Engineer: The target is a PilZ domain-containing protein from Burkholderiales, possibly a single domain of it: MSASEEAERRTAERKGLRTRATLLLGQTQAFEVRTLDLASGGMGIVAQANPRPGTVMVIRFQLPIKPMGYVPIEARARVVHSVYSASEQGFKIGLAFIEIRPDAAAAVLRYVQP

The starting design is a 76-residue minibinder: SSLEDFKEFLELMEPTPEFLLSLFARYPNDPEKLQALKEWAKKNGYSDKEIAKLAGGPKKPEDFEKFIKEFRKFQQ

Predicted structure:
């Protein structure tokens, strides 16, 4: 693997994304949360909830696209970690995507590309 | 109901001191949720003294970090 290929992979792994999202937990619980970043395989968020690692939930958000507009994204995700952040004044939660439609996954990939 | 929805929410959460403190601060004037929160904390291994400290803790998020450092020393 060349140095250029490693650099492209690292650059495409995470990109900042600070927007509002809806977190759906179980059948009846919905929370407004903030996003922090996005990668092809998951995302970081800030919430006022501290779910157990391994918890499965649905995240919904509007993904900005160039030159304008949004694509609605919905994904099932698993909690990898949750830790309190004084700077974000909430729980920083790492989510790993476990189900996402191919068209939504393609849009996410386009967003995180350099 | 609102109370039953809150209890269901708690059952999906990890009962860390930071989370408990944040919930006690969030519902200062809701005796039903505060009682449910105390019962949940007790179920998850917190002592009455620990629960009293968390319930009487700071209400402003900027004061949480210092309080939690002292609270964790108290638990030792």
């Amino acid at each position: 693997m060349s140095a250029s290929e490693e650099a492209e992979r690292r650059t495409a792994e995470r990109k900042g994304l600070r927007t509002r999202a809806t977190l759906l937990l179980g059948q009846t619980q919905a929370f407004e949360v903030r996003t922090l970043d996005l990668a092809s395989g998951g995302m970081g968020i800030v919430a006022q909830a501290n779910p157990r690692p391994g918890t499965v939930m649905v995240i919904r958000f509007q993904l900005p696209i160039k030159p304008m507009g949004y694509v609605p994204i919905e994904a099932r995700a698993r909690v990898v970690h949750s830790v309190y952040s004084a700077s974000e004044q909430g729980f920083k939660i790492g989510l790993a995507f476990i189900e996402i439609r191919p068209d939504a996954a393609a849009a996410v990939l386009r967003y995180v590309q350099p | 109901s609102s109370l039953e929805d809150f209890k269901e929410f708690l059952e999906l959460m990890e009962p860390t001191p930071e989370f408990l403190l944040s919930l006690f601060a969030r519902y200062p004037n809701d005796p039903e949720k505060l009682q449910a929160l105390k019962e949940w904390a007790k179920k998850n291994g917190y002592s009455d003294k620990e629960i009293a400290k968390l319930a009487g803790g700071p209400k402003k998020p900027e004061d949480f970090e210092k309080f939690i450092k002292e609270f964790r020393k108290f638990q030792q």

Where do they meet?

Analyst: On a patch of target strands and loops. The binder's first helix lies against target Leu25, Gln29, Phe31 and Ala49, and the loop after it follows the target loop from Ala49 to Arg52. Its second helix meets target Gln48 to Asn50, Tyr84 and Phe91, and its fifth reaches target Gln89. All structures and binding outcomes here are computed predictions, not measurements.

Engineer: What happens on changing binder aspartate 5 to arginine, in the first helix?

Analyst: Predicted binding is improved, and this becomes the working design. Both residues hydrogen-bond to target Gln29 through their backbone. The gains lie elsewhere: binder Glu8 forms a hydrogen bond to target Thr28, and binder Arg26 settles against target Gln48. The longer, oppositely charged side chain may help indirectly, by adjusting how the binder sits.

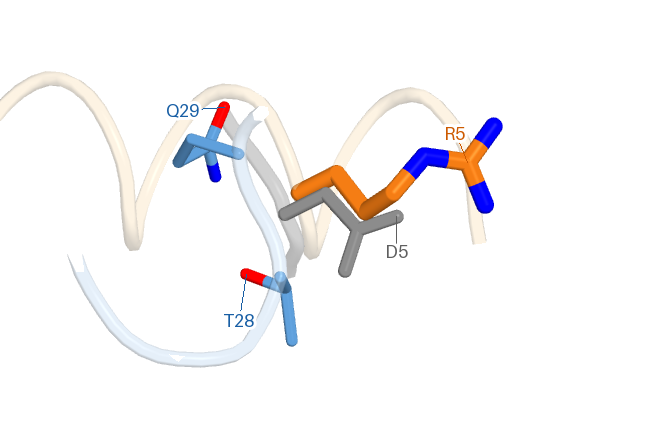
Aspartate 5 to arginine, with the old side chain gray, the new one orange, and target Thr28 and Gln29 blue. Only one of the repeated predictions is pictured each time, with dashes for its possible hydrogen bonds; the discussion ignores those that don't recur across predictions.

Engineer: And methionine 13 to isoleucine, in the loop after that helix?

Analyst: The calculation strongly disfavors it, so methionine stays. Met13 lies across target Ala49, Asn50 and Pro51, whereas the isoleucine variant cannot be placed reliably. A flexible, unbranched chain probably follows this target loop better than one that branches next to the backbone.

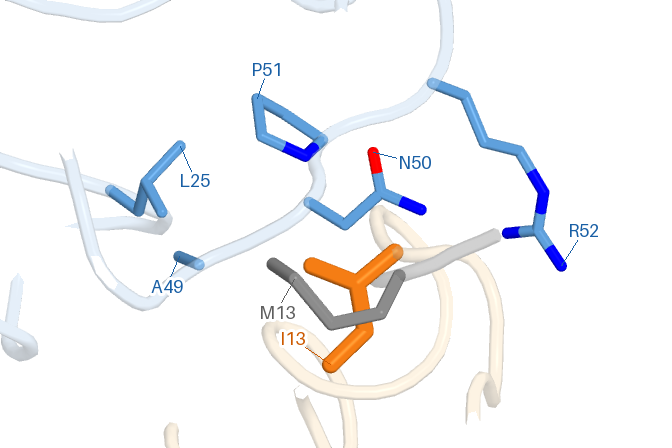
Methionine 13 to isoleucine, with target Leu25 and Ala49 through Arg52.

Engineer: What about phenylalanine 19 to isoleucine, in the second helix?

Analyst: It is predicted to destabilize the complex greatly and is dropped. The Phe19 ring rests on target Ala49, Asn50 and Phe91, and with isoleucine no dependable binding arrangement emerges. Being hydrophobic seems insufficient here without a ring's reach and flat face.

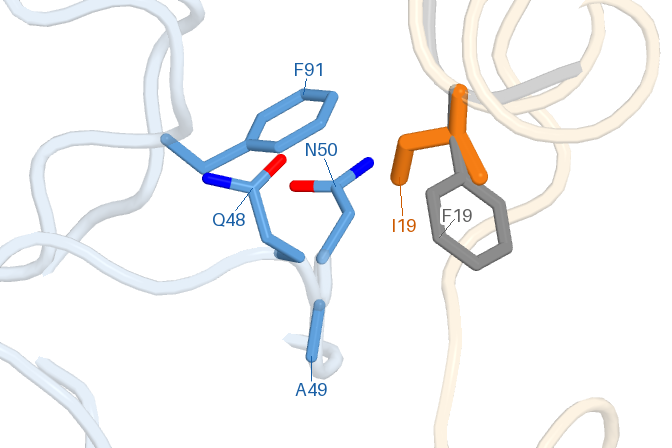
Phenylalanine 19 to isoleucine, overlaid on the earlier design's pose, with target Gln48, Ala49, Asn50 and Phe91.

Engineer: Next door, how does glutamate 18 to glutamine fare?

Analyst: Predicted binding is reduced, so the working design keeps glutamate. Glu18 lies against target Tyr84 and Phe91. Glutamine holds only Tyr84, and binder Phe9 also loses touch with target Gln29. Since glutamate and glutamine are nearly the same size, the negative charge may matter.

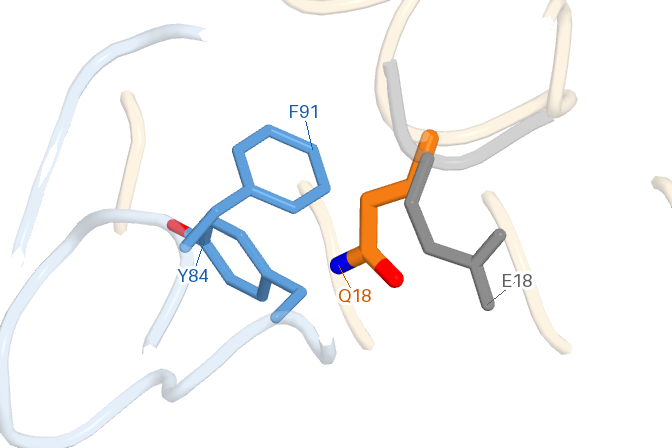
Glutamate 18 to glutamine, beside target Tyr84 and Phe91.

Engineer: Back in the first helix, what does phenylalanine 9 to asparagine do?

Analyst: This mutation is predicted to be highly deleterious and is not kept. Phe9 nestles among target Gln29, Phe31 and Ala49, while the asparagine variant has no trustworthy placement. A small polar amide is presumably a poor cover for that largely nonpolar patch.

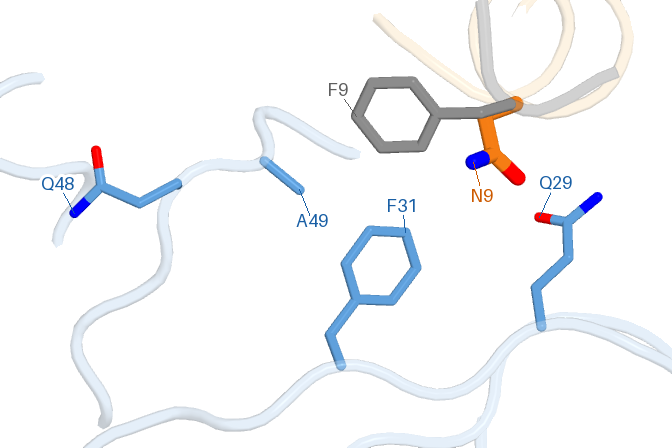
Phenylalanine 9 to asparagine, with target Gln29, Phe31, Gln48 and Ala49.

Engineer: The next step pairs arginine 26 to serine, in the second helix, with phenylalanine 64 to tyrosine, in the fifth. What is the result?

Analyst: The pair is disfavored by the calculation, and neither is carried forward. Arg26 leans on target Gln48 and hydrogen-bonds to its backbone, but the short serine makes no lasting contact. Either ring at binder position 64 touches target Tyr84. That points toward the missing arginine, though this step cannot separate the mutations.

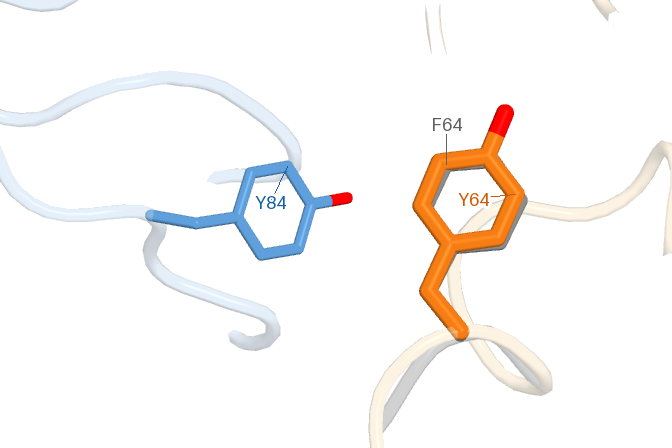
Phenylalanine 64 to tyrosine, beside target Tyr84.

Engineer: How about leucine 12 to phenylalanine, in the first helix?

Analyst: It is predicted to stabilize the complex and joins Arg5 in the working design. Like leucine, Phe12 rests against target Leu25. It also restores a backbone-to-backbone hydrogen bond with target Arg52 that the starting design had, and binder Glu65 now meets target Ala86. The broader ring may fill the space beside Leu25 better and so steady the nearby backbone.

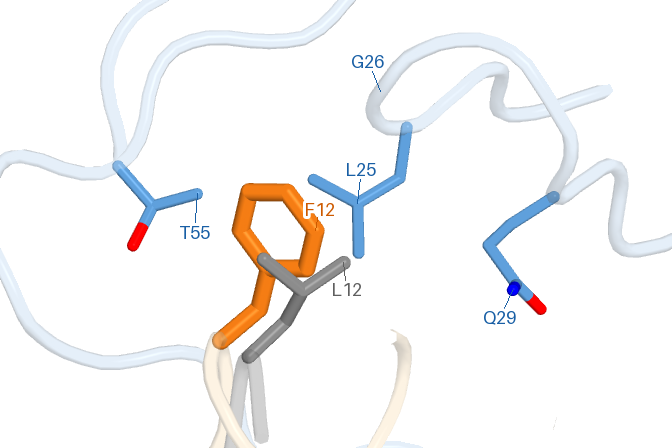
Leucine 12 to phenylalanine, with target Leu25, Gly26, Gln29 and Thr55.

Engineer: What follows from glutamate 11 to tyrosine, in the first helix, together with arginine 26 to tyrosine?

Analyst: Predicted binding is sharply reduced, and both are discarded. Glu11 only grazes target Arg52, while Tyr11 hydrogen-bonds to it through the binder backbone. Tyr26, however, gives up arginine's hold on target Gln48 and finds no stable partner, and binder Glu65 leaves target Ala86. Those losses plausibly outweigh the new bond, but either mutation could contribute.

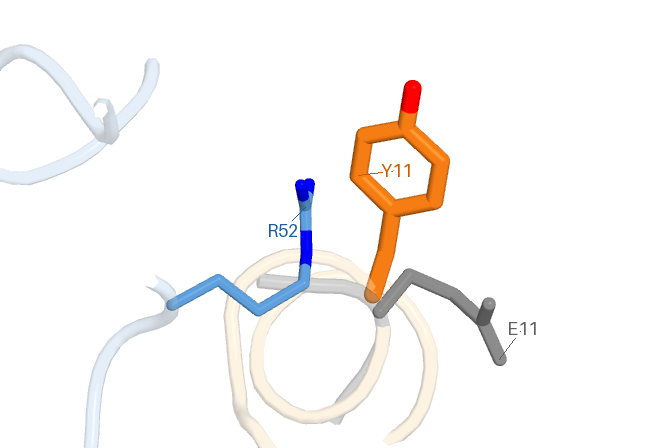
Glutamate 11 to tyrosine, beside target Arg52.

Engineer: And glutamate 11 to lysine with phenylalanine 12 to tyrosine?

Analyst: Together they are predicted to be beneficial, so the working design now carries Arg5, Lys11 and Tyr12. The Lys11 backbone hydrogen-bonds to target Arg52, which glutamate only brushed. Tyr12 keeps phenylalanine's contact with target Leu25 and its backbone bond with Arg52, and also reaches target Thr55. A hydroxyl-tipped ring may suit that partly polar neighbor, although neither mutation can be credited alone.

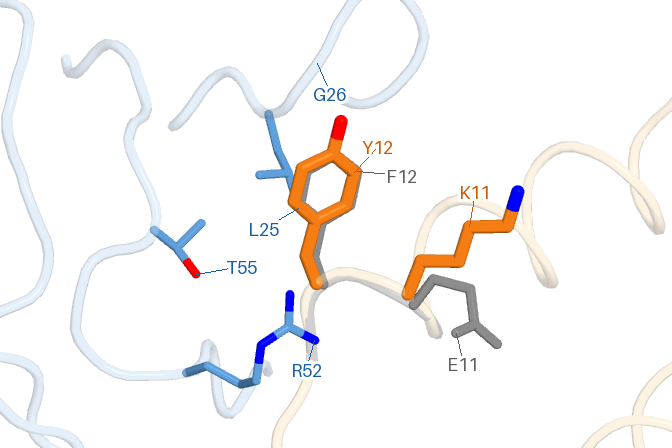
Phenylalanine 12 to tyrosine and glutamate 11 to lysine, with target Leu25, Gly26, Arg52 and Thr55.

Engineer: At the same positions, what of lysine 11 to arginine with tyrosine 12 to lysine?

Analyst: That combination is strongly disfavored by the calculation, so Lys11 and Tyr12 remain. Arg11 loses the hydrogen bond to target Arg52 and hardly meets it. Lys12 retains the contact with target Leu25 and the backbone bond with Arg52, but misses target Thr55. A thin, charged chain probably replaces a ring poorly, and extra positive charge near Arg52 may add to the cost. The effects are again entangled.

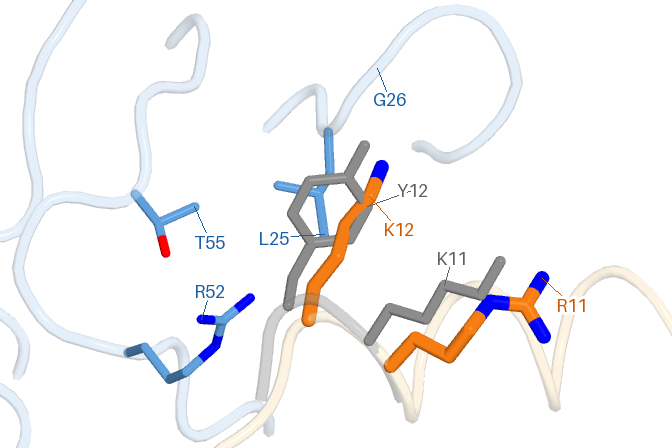
Tyrosine 12 to lysine and lysine 11 to arginine, with target Leu25, Gly26, Arg52 and Thr55.

Engineer: What does phenylalanine 9 to isoleucine give?

Analyst: A large predicted destabilization of the complex, so Phe9 stays. In the working design its ring spans target Phe31 and Ala49. Isoleucine touches Gln29 and Phe31 but not Ala49, and binder Arg5 loses its backbone hydrogen bond to target Gln29. Taken with asparagine, this suggests that the position needs the ring's size and shape as well as its nonpolar character.

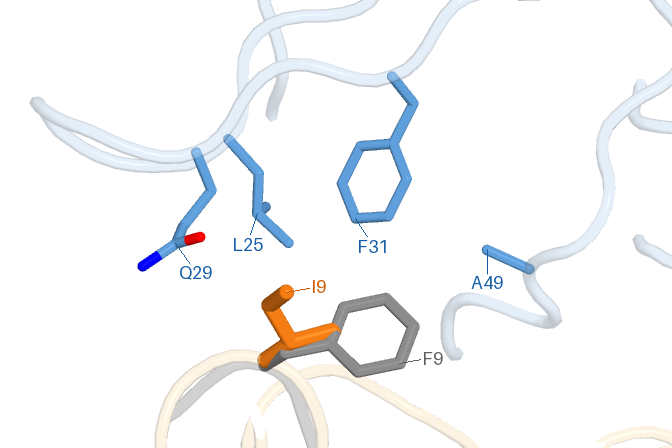
Phenylalanine 9 to isoleucine, with target Leu25, Gln29, Phe31 and Ala49.

Engineer: How does glutamate 18 to tryptophan compare with the working design?

Analyst: It is predicted to be very deleterious and is set aside. Tryptophan meets target Tyr84 and Phe91, as glutamate does, but binder Pro61 in the fifth helix parts from target Gln89. The bulky ring might nudge the binder out of position. Aromatic neighbors on the target do not necessarily call for an aromatic partner.

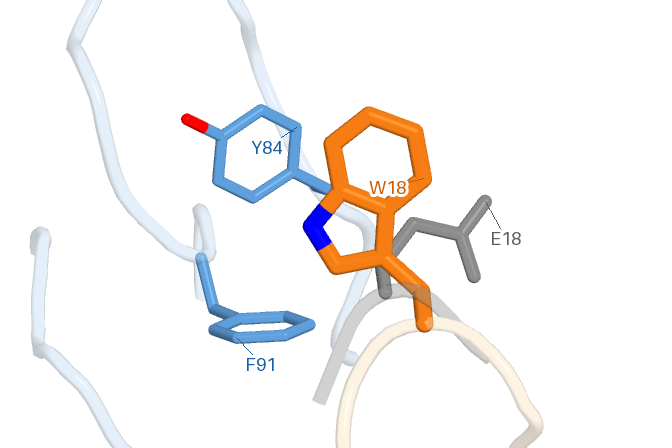
Glutamate 18 to tryptophan, beside target Tyr84 and Phe91.

Engineer: And glutamate 18 to lysine?

Analyst: Predicted binding is greatly reduced, and Glu18 is retained. Lysine keeps target Tyr84 but loses Phe91, and binder Pro61 again separates from target Gln89. Reversing the charge costs more than removing it with glutamine, which fits a preference for an acid of modest size. No salt bridge appears among Glu18's contacts to confirm that reading.

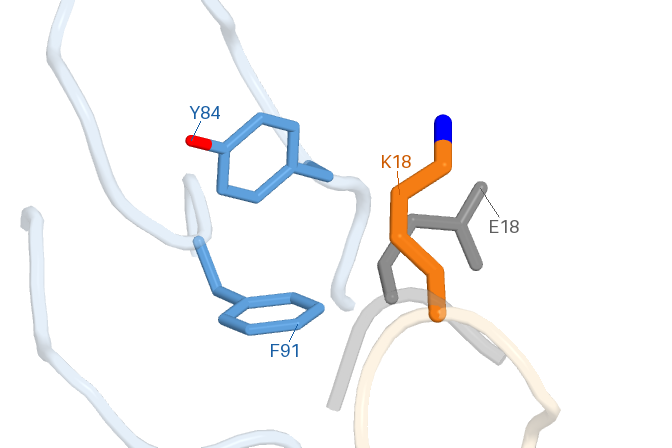
Glutamate 18 to lysine, beside target Tyr84 and Phe91.

Engineer: What happens with phenylalanine 19 to tyrosine?

Analyst: This mutation is predicted to be neutral, so the working design keeps phenylalanine. Both rings rest on target Ala49, Asn50 and Phe91. Elsewhere, binder Phe9 gains contact with target Leu25, while binder Arg26 and Pro61 lose their packing against target Gln48 and Gln89, respectively. With the ring preserved, the hydroxyl seems tolerated but brings no net gain.

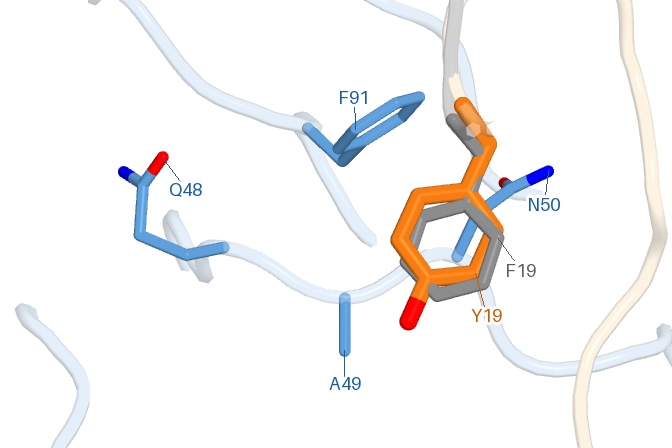
Phenylalanine 19 to tyrosine, with target Gln48, Ala49, Asn50 and Phe91.

Engineer: In the fifth helix, what about glutamate 62 to glutamine?

Analyst: Predicted binding is essentially unchanged, and the mutation is not adopted. Either residue only skims target Gln89, so the charge probably has little to act on at this edge of the interface.

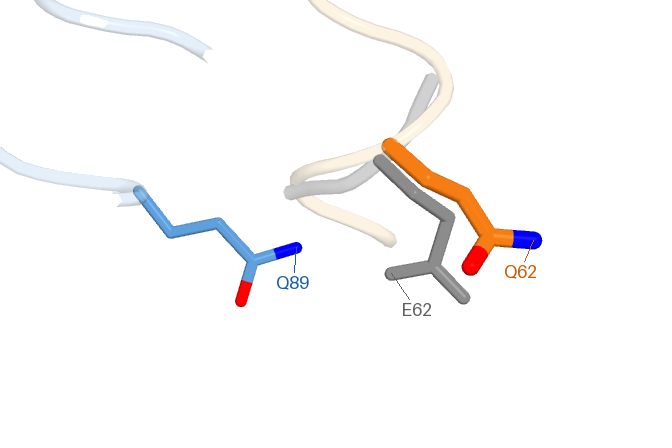
Glutamate 62 to glutamine, near target Gln89.

Engineer: How does phenylalanine 19 to alanine come out?

Analyst: It is heavily disfavored by the calculation, leaving Phe19 in place. Alanine loses target Ala49 and scarcely reaches Asn50 and Phe91, and binder Tyr12 slips off target Thr55. A methyl group likely leaves the ring's space empty. Of the replacements here, only the aromatic tyrosine preserves predicted binding.

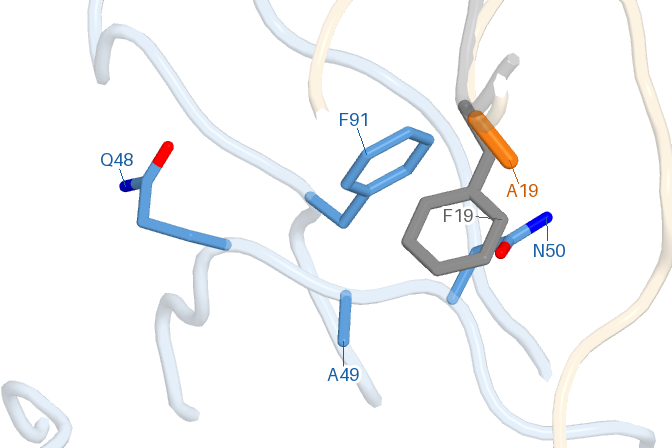
Phenylalanine 19 to alanine, with target Gln48, Ala49, Asn50 and Phe91.

Engineer: What about arginine 26 to glycine?

Analyst: It is predicted to destabilize the complex severely, so arginine stays. Glycine has no side chain to lie along target Gln48 or donate a hydrogen bond to its backbone, and it may also loosen the binder's helix. This step isolates position 26, supporting the idea that losing arginine also hurts in the paired steps with serine and tyrosine.

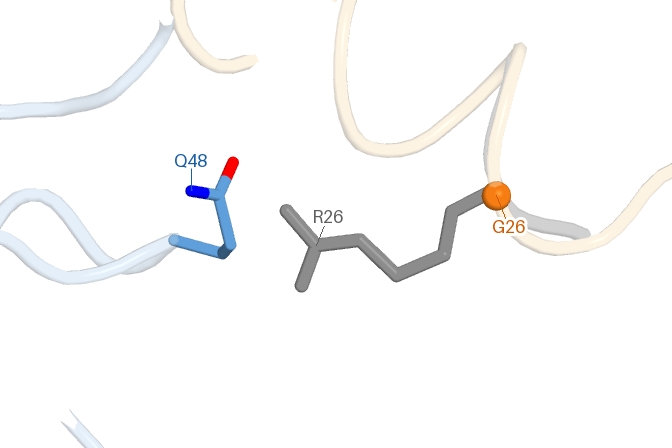
Arginine 26 to glycine, near target Gln48.

Engineer: And glutamate 62 to histidine?

Analyst: The calculation neither favors nor disfavors it, and Glu62 remains. Histidine, like glutamate, makes only glancing contact with target Gln89. As with glutamine, the side chain seems too peripheral to matter much.

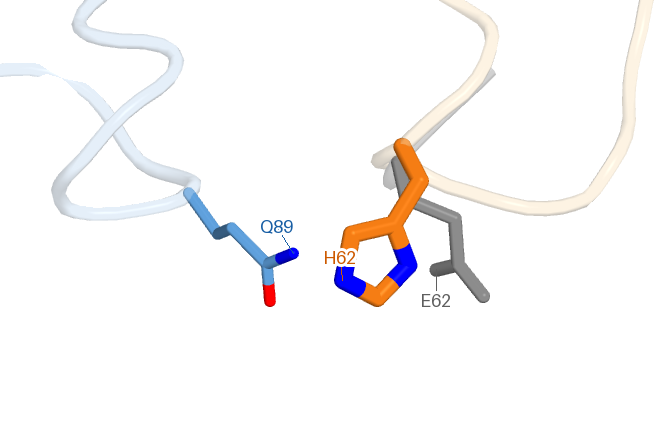
Glutamate 62 to histidine, near target Gln89.

Engineer: Which design is best overall?

Analyst: The one carrying aspartate 5 to arginine, glutamate 11 to lysine and leucine 12 to tyrosine, reached by way of phenylalanine. Its predicted binding is greatly improved over the start, and its interface is modeled with confidence. The sequence is: SSLERFKEFLKYMEPTPEFLLSLFARYPNDPEKLQALKEWAKKNGYSDKEIAKLAGGPKKPEDFEKFIKEFRKFQQ

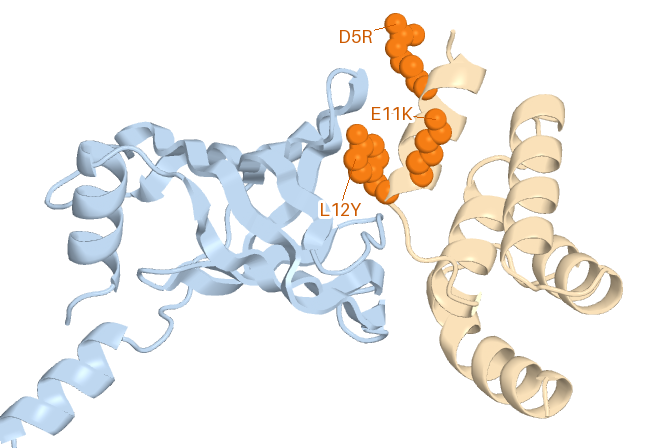
The whole final complex, with the target pale blue, the binder pale orange, and side chains that differ from the start as orange spheres.

Engineer: So what does this target want from a binder?

Analyst: The predictions favor aromatic rings at binder positions 9, 12 and 19. That means phenylalanine at 9 against target Phe31 and Ala49, tyrosine at 12 against target Leu25 and Thr55, and phenylalanine or tyrosine at 19 against target Ala49, Asn50 and Phe91. They also favor flexible Met13 along the target loop, acidic Glu18 beside target Tyr84 and Phe91, and long, hydrogen-bonding Arg26 at target Gln48.

Binder Glu14 and Thr16 hydrogen-bond to target Asn50, and binder Pro61 meets target Gln89, but no step tests them. Arg5 is favored on its own, whereas Lys11 is supported only alongside Tyr12, and both make their hydrogen bonds through the backbone. Position 62 appears tolerant.

The calculation argues against trading the rings for smaller or nonaromatic side chains, putting branched isoleucine at 13, neutralizing, reversing or greatly enlarging Glu18, and giving up Arg26.